The binder covers a patch of a bacterial nucleotidyltransferase domain-containing protein that takes in the target's N-terminus, an acidic stretch of helix and two loops. The loops offer exposed backbone and a mix of nonpolar and polar side chains. All structures and outcomes here are computed, and none comes from a binding measurement.

Target sequence: MSNALYQNSETYLKRLLKDRLPTGSRFFLFGSRAQGTAGFAADIDIGIWPQEPLNDTTLSDLQEIIEDSFVPYHVDLVDFSKISNHFKQQSLKKIIPWN

Starting binder, a 90-residue minibinder: SKEDRKRLAMIKIVKKLLKILGKLLKALEKENKKKGTKGIKQQIRMVRKAIRIAKYLLKALEKNLEKDIQITYKEFLIKAIKRYKAFASQ

Here is the predicted structure of the unmutated complex.
Amino acid sequence: MSNALYQNSETYLKRLLKDRLPTGSRFFLFGSRAQGTAGFAADIDIGIWPQEPLNDTTLSDLQEIIEDSFVPYHVDLVDFSKISNHFKQQSLKKIIPWN
Amino acid sequence: SKEDRKRLAMIKIVKKLLKILGKLLKALEKENKKKGTKGIKQQIRMVRKAIRIAKYLLKALEKNLEKDIQITYKEFLIKAIKRYKAFASQ
């Protein structure tokens, strides 16, 4: 049950990111789902690492699309080119590449 | 049974919540026509998501789907409401 809902959500999100992010952008799962500690309704934390700085509206546009979708999970999109080195190092200890 | 009574009570609660959320959405849409700020538009998206989740929960409860399904959508709904309240209070 929960596996199918998550897998369908993950498949949708991977496709959305591939279609909307600039070519060469890296994206990956991090946080509790990457660490294997996620509960049933845990957030989906997605790291994005673009080759060039993203357009100012890229992440907010993506968030709007995701919020209007069937995906029931809260999705956190994080631009890893813009966060502190400490947060980056902690988060990158365990990730699952999506591309 | 005790579980059946809890499930039926939850159905009533979710139906009342859907009425409240519907009224809230209508008020936000009216405000959006007057003053279509990014904050108002974000509240509308959050309330629409909460309504969608509540409808899925209601369906799971009424059809008495697996307990894990019922619990999962209940948790989604609680989180959606908490997130809306936190955003709206800023």

The binder's helix 2 faces target Glu64, Glu67 and the loop that follows. Its helix 3 lies across target Met1, Leu5, Ala41, Asp43 and Pro72 to His74. Substitutions are always in the binder, and each variant is made from and compared with the reference, the best design up to that point.

## Variant 1: Q42K and K59F

Both positions are in helix 2, where Gln42 grazes target Glu67 and Lys59 has no lasting contact with the target. The modelled interaction gets stronger, and both substitutions are kept. Neither new side chain holds a steady contact, but binder Arg45 gains a salt bridge to target Asp68. Positive charge near the acidic helix may help, though the two substitutions cannot be credited separately.

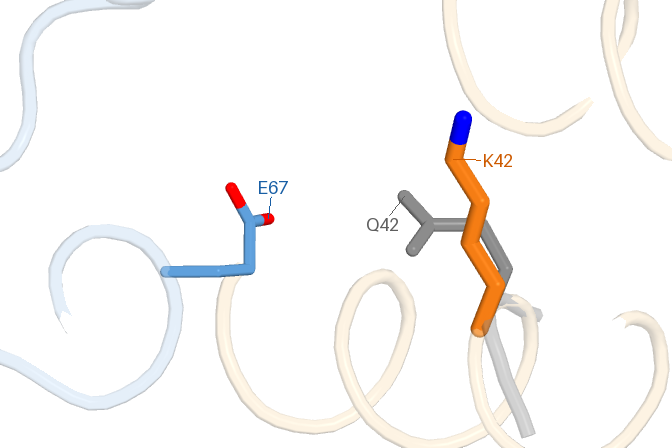
Q42K beside target Glu67, with the old side chain in gray, the new one in orange and target residues in blue. Here and below, any dashes link polar atoms that lie close in one sampled model; the description keeps to bonds found in a majority of the models.

## Variant 2: Y73F

Binder Tyr73, in helix 3, rests against target Leu5. Removing its hydroxyl gives a better predicted binder, which becomes the reference. Phe73 keeps the same contact, and a wholly nonpolar ring probably suits the leucine better.

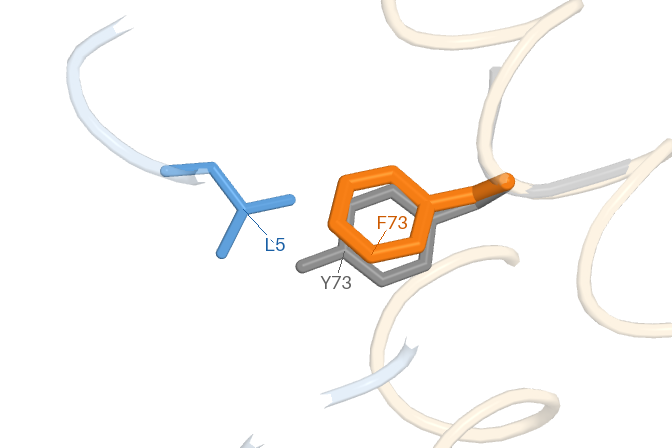
Y73F with target Leu5.

## Variant 3: K49H

From helix 2, Lys49 lies along target Glu67 and hydrogen-bonds to the backbone of Glu67, Ser69 and Val71. With histidine the modelled interaction is weaker, so lysine stays. His49 leans on target Pro72 and makes none of those bonds. It probably lacks the reach and steady charge that let lysine engage backbone carbonyls.

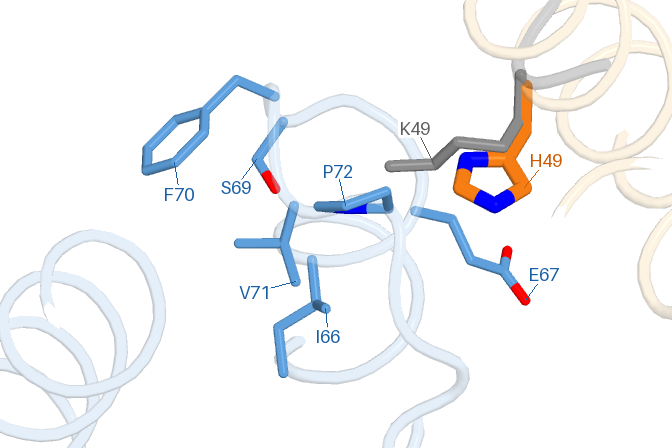
K49H with target Ile66, Glu67 and Ser69 to Pro72.

## Variant 4: R83H

In the reference, Arg83 of helix 3 forms a salt bridge with target Asp43 and lies against His74, to which it also hydrogen-bonds. This variant is a much poorer predicted binder and is dropped. It cannot be placed reliably on the target. A short, mostly neutral histidine seems unable to serve both of arginine's partners.

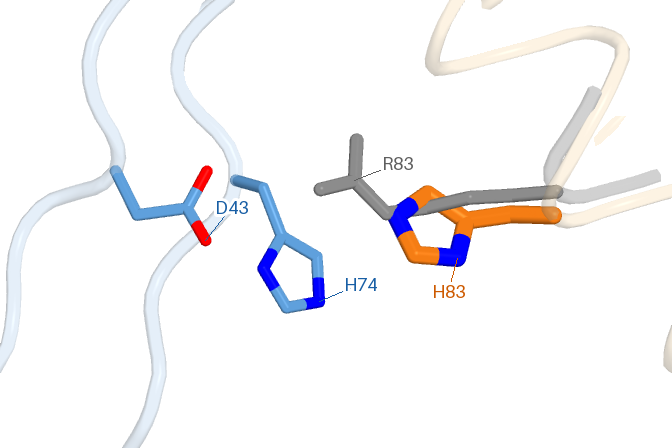
R83H with target Asp43 and His74.

## Variant 5: E75L and F76V

These helix 3 neighbours both touch target Ala41, and Phe76 also meets target Pro72 and Tyr73. The modelled interaction becomes far weaker, and neither substitution is kept. No dependable binding position emerges. Losing the aromatic ring could empty the space between the target's loops, but this pair cannot assign the blame.

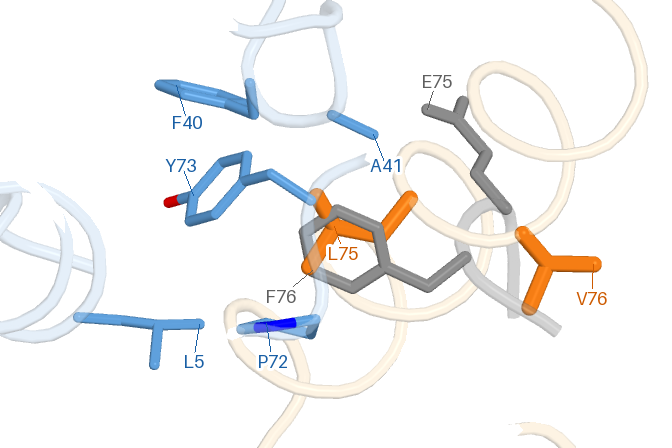
E75L and F76V laid onto the reference pose, with target Leu5, Phe40, Ala41, Pro72 and Tyr73.

## Variant 6: R83A

Alanine trims away most of the binder side chain that spans target Asp43 and His74. The result is a far poorer predicted binder, and Arg83 stays. As with histidine, the complex has no trustworthy arrangement. Since a small residue fares badly too, the likely cause is the loss of arginine's charge and reach, more than any clash from the histidine ring.

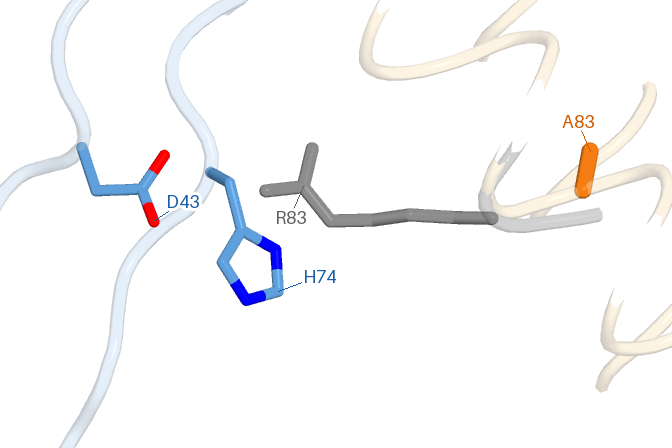
R83A laid onto the reference pose, with target Asp43 and His74.

## Variant 7: F76Y

This substitution adds a hydroxyl to the binder ring that sits among target Ala41, Pro72 and Tyr73. The modelled interaction weakens sharply, so the reference stands. The binder's placement becomes uncertain, leaving no new contacts to interpret. The site may have neither room nor a polar partner for the hydroxyl.

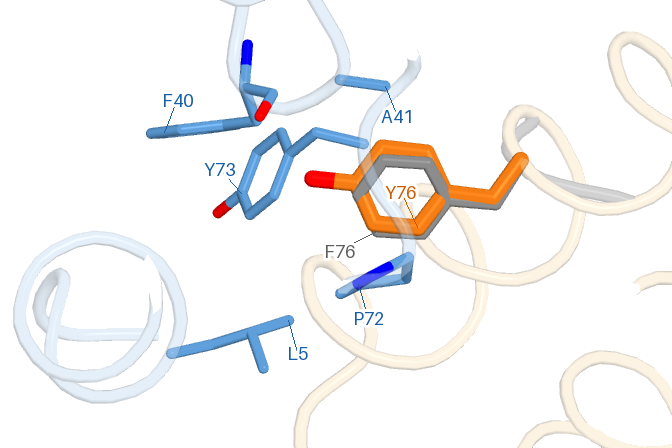
F76Y laid onto the reference pose, with target Leu5, Phe40, Ala41, Pro72 and Tyr73.

## Variant 8: E66P

Binder Glu66 lies in the loop before helix 3 and makes no regular target contact. Proline strengthens the modelled interaction and is carried forward. Pro66 only brushes target Met1, but binder Lys49 shifts from Glu67 and Ser69 toward the target's Pro72 and Tyr73 backbone. A stiffer loop may position the helices better, and shedding a negative charge may also help against this acidic patch.

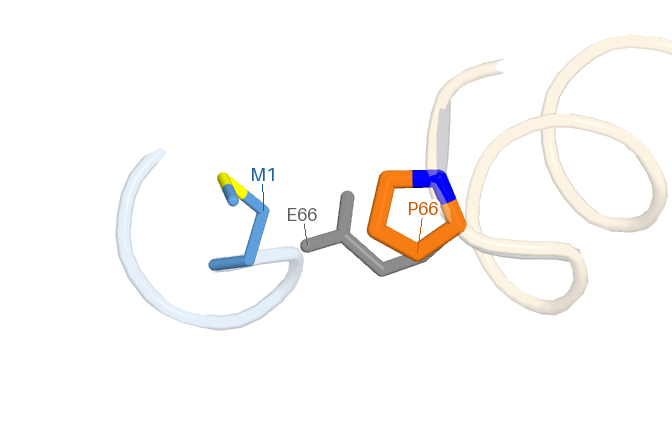
E66P with target Met1.

## Variant 9: L8K and E75L

Leu8, in helix 1, does not engage the target, while Glu75 lies against target Ala41. Together the substitutions make a poorer predicted binder and are set aside. Lys8 finds no partner and Leu75 still touches Ala41, but binder Thr72 loses its contact with that alanine. Helix 3 may sit less snugly, and either substitution could be responsible.

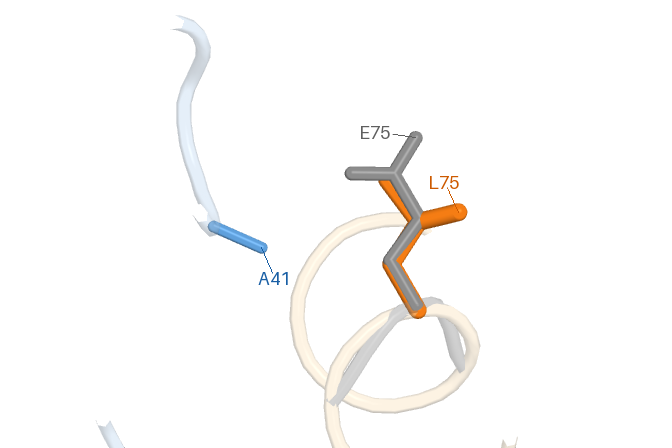
E75L with target Ala41.

## Variant 10: F76M and K79A

Phe76 now touches target Leu5 as well as Ala41, Pro72 and Tyr73. A turn along helix 3, Lys79 bonds to the Ala41 backbone and pairs with target Asp43. The modelled interaction is much weaker, and both original residues stay.

Met76 keeps the loop contacts but misses Leu5, and Ala79 holds nothing. Binder Tyr56 and Phe73 pick up contacts around target Pro72, while binder Arg45 and Glu75 give up some packing. The loss of the ring, of the lysine's polar bonds or of both could explain the drop.

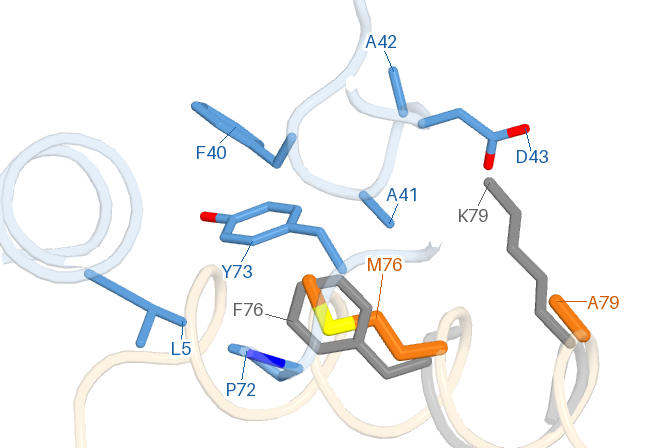
F76M and K79A with target Leu5, Phe40 to Asp43, Pro72 and Tyr73.

## Variant 11: F76V

Here valine alone replaces the binder ring that touches target Leu5, Ala41, Pro72 and Tyr73. That is enough to make a much poorer predicted binder, which is discarded. No convincing complex forms in the model. Valine is probably too short to bridge the loops and is less suited to a helix. Taken with the tyrosine result, this suggests a site selective for both shape and nonpolar character.

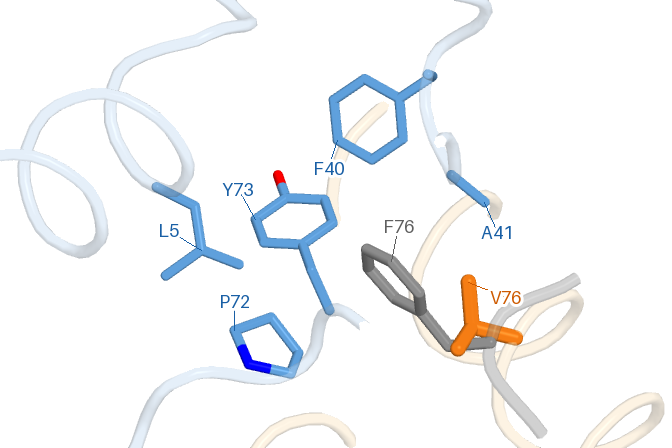
F76V laid out with target Leu5, Phe40, Ala41, Pro72 and Tyr73.

## Variant 12: E75L and F76V

The pair from variant 5 is now applied to the reference containing Pro66, again replacing binder residues that flank target Ala41. Once more the modelled interaction is far weaker, and the pair is dropped. The binder has no reliable placement. F76V does this by itself, and leucine next door offers no rescue.

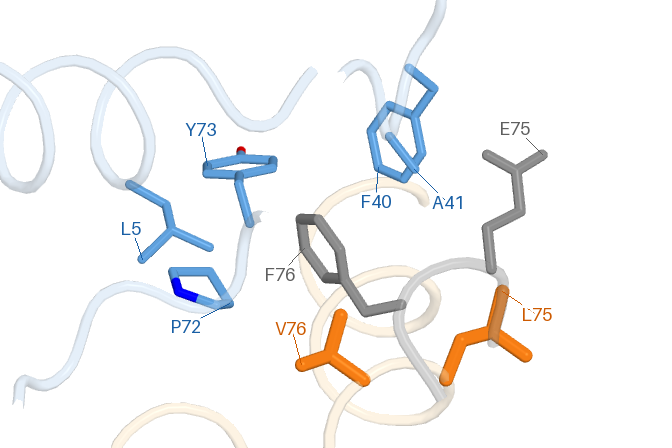
F76V and E75L with target Leu5, Phe40, Ala41, Pro72 and Tyr73.

## Variant 13: L57N and F73Y

Leu57 in helix 2 has no persistent target contact, and binder Phe73 rests on target Leu5. This combination is a poorer predicted binder and is not kept. Asn57 stays off the target and binder Tyr73 still meets Leu5, while Lys49 moves from target Pro72 and Tyr73 toward Ile66 and Glu67. The outcome agrees with variant 2, although asparagine could also be unsettling the binder's own helix.

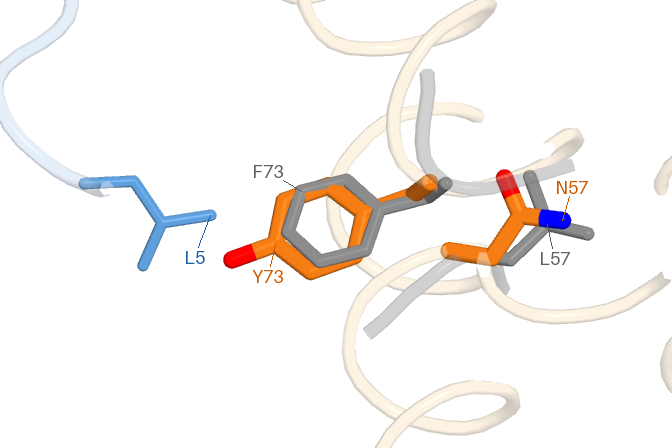
F73Y and L57N with target Leu5.

## Variant 14: R45K

Arg45 of helix 2 lies against target Glu64 and Asp68 and forms salt bridges with Glu64 and Glu67. With lysine, the modelled interaction gets much weaker, so arginine remains.

Lys45 still touches Glu64, but its salt bridge is to target Asp68. Binder Lys42 loses the bridge it has by now formed with Glu67, and Lys49 slides toward target Ile66 and Glu67. Charge alone seems insufficient here, probably because arginine's broad guanidinium group can span neighbouring carboxylates more readily than an amine can.

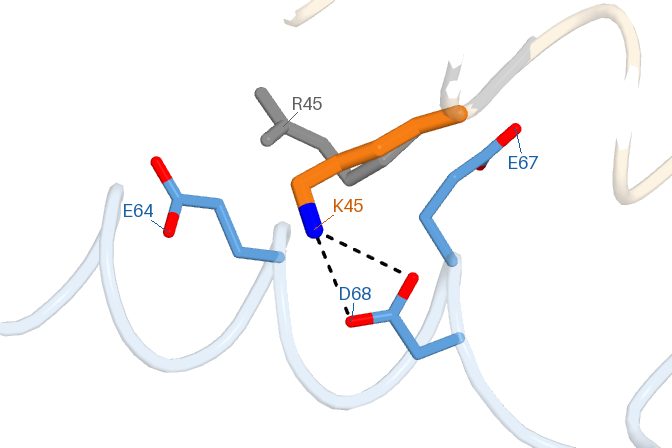
R45K with target Glu64, Glu67 and Asp68.

## Variant 15: A50I

Ala50 follows Lys49 in helix 2 and has no stable contact with the target. Isoleucine yields a far poorer predicted binder and is left behind. Ile50 does not engage the target either. Binder Lys49 gains a bond to the target's Val71 backbone, while Arg45 loses packing against target Asp68 and Thr72 against Ala41. These shifts hardly explain so large a drop, and the extra bulk may be crowding the binder's own helices.

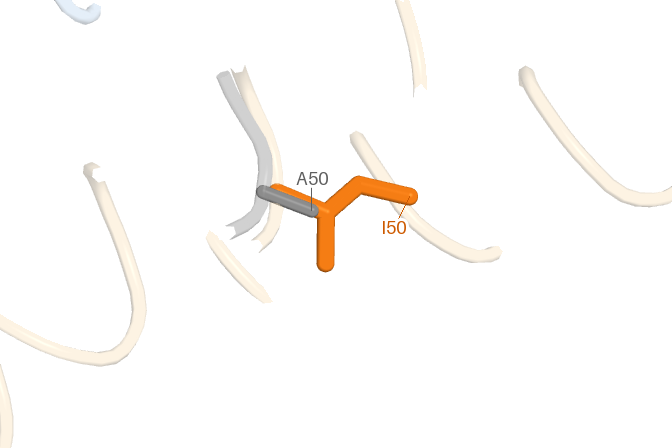
A50I, with no target residue close enough to draw.

## Variant 16: G36P

Gly36 sits in a binder loop, away from the target. The modelled interaction is essentially unchanged, and the reference keeps its glycine. Pro36 makes no lasting contact, and a new one between binder Arg52 and target Asp68 brings no evident benefit. This loop appears to tolerate stiffening without gaining from it.

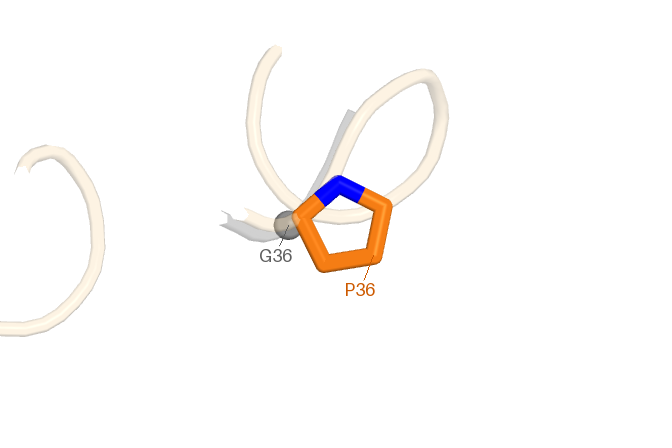
G36P, with no target residue near enough to show.

## Variant 17: E75L

This time binder Glu75, which lies against target Ala41, is replaced alone. Leucine weakens the modelled interaction and is not retained. Leu75 only skims Ala41, and binder Thr72 loses touch with target Phe40 and Ala41. The branched side chain may fit this loop less well despite being more hydrophobic, which could also account for variant 9.

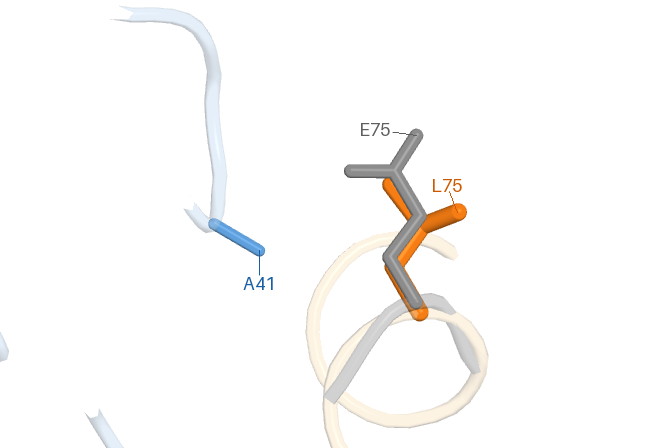
E75L next to target Ala41.

## Variant 18: D68Q

Binder Asp68, near the start of helix 3, makes only glancing contact with target Ser2. Glutamine gives a better predicted binder and is kept. Gln68 settles against target Phe40, probably because a longer, uncharged side chain can reach the ring and lie on it more comfortably.

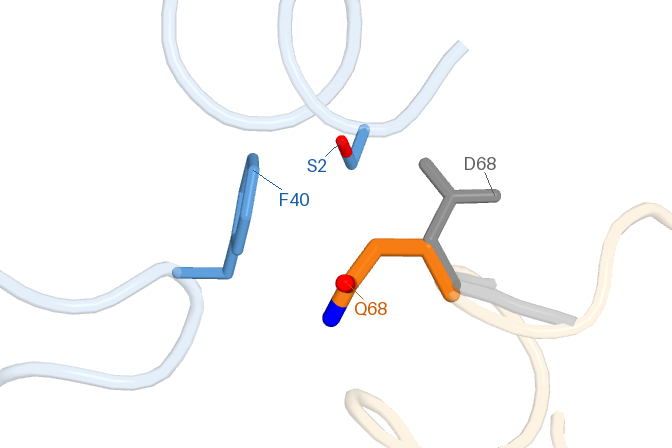
D68Q with target Ser2 and Phe40.

## The resulting design

Variant 18 is the best overall, carrying Q42K, K59F, E66P, D68Q and Y73F. It is a far better predicted binder than the starting design, and its interface is modelled with confidence.

Final binder: SKEDRKRLAMIKIVKKLLKILGKLLKALEKENKKKGTKGIKKQIRMVRKAIRIAKYLLFALEKNLPKQIQITFKEFLIKAIKRYKAFASQ

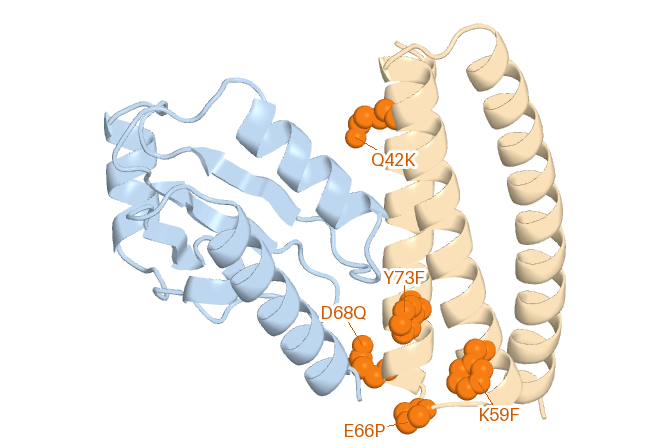
The final complex, with the target in pale blue, the binder in pale orange and side chains that differ from the start as orange spheres.

## What the predictions favor

Along helix 2, the predictions favor long, positively charged side chains. Binder position 45 needs arginine for target Glu64 and Glu67, and position 49 prefers lysine to histidine for bonding to the loop backbone. Lys42 and Arg52 also engage this region, though neither is tested alone.

On helix 3, they favor phenylalanine at binder position 76, between target Ala41, Pro72 and Tyr73, and at position 73, against target Leu5. Arg83 is needed for target Asp43 and His74. Lys79 shares Asp43 and looks worth keeping, although its own contribution is not isolated. At the margins, proline at binder position 66 and glutamine at 68 are preferred to the original acidic residues.

The changes to avoid in the binder are shortening Arg45 or Arg83, adding a hydroxyl to either interface phenylalanine, shrinking Phe76 and putting leucine at 75. Position 50 is best left small, even though it makes no steady contact with the target.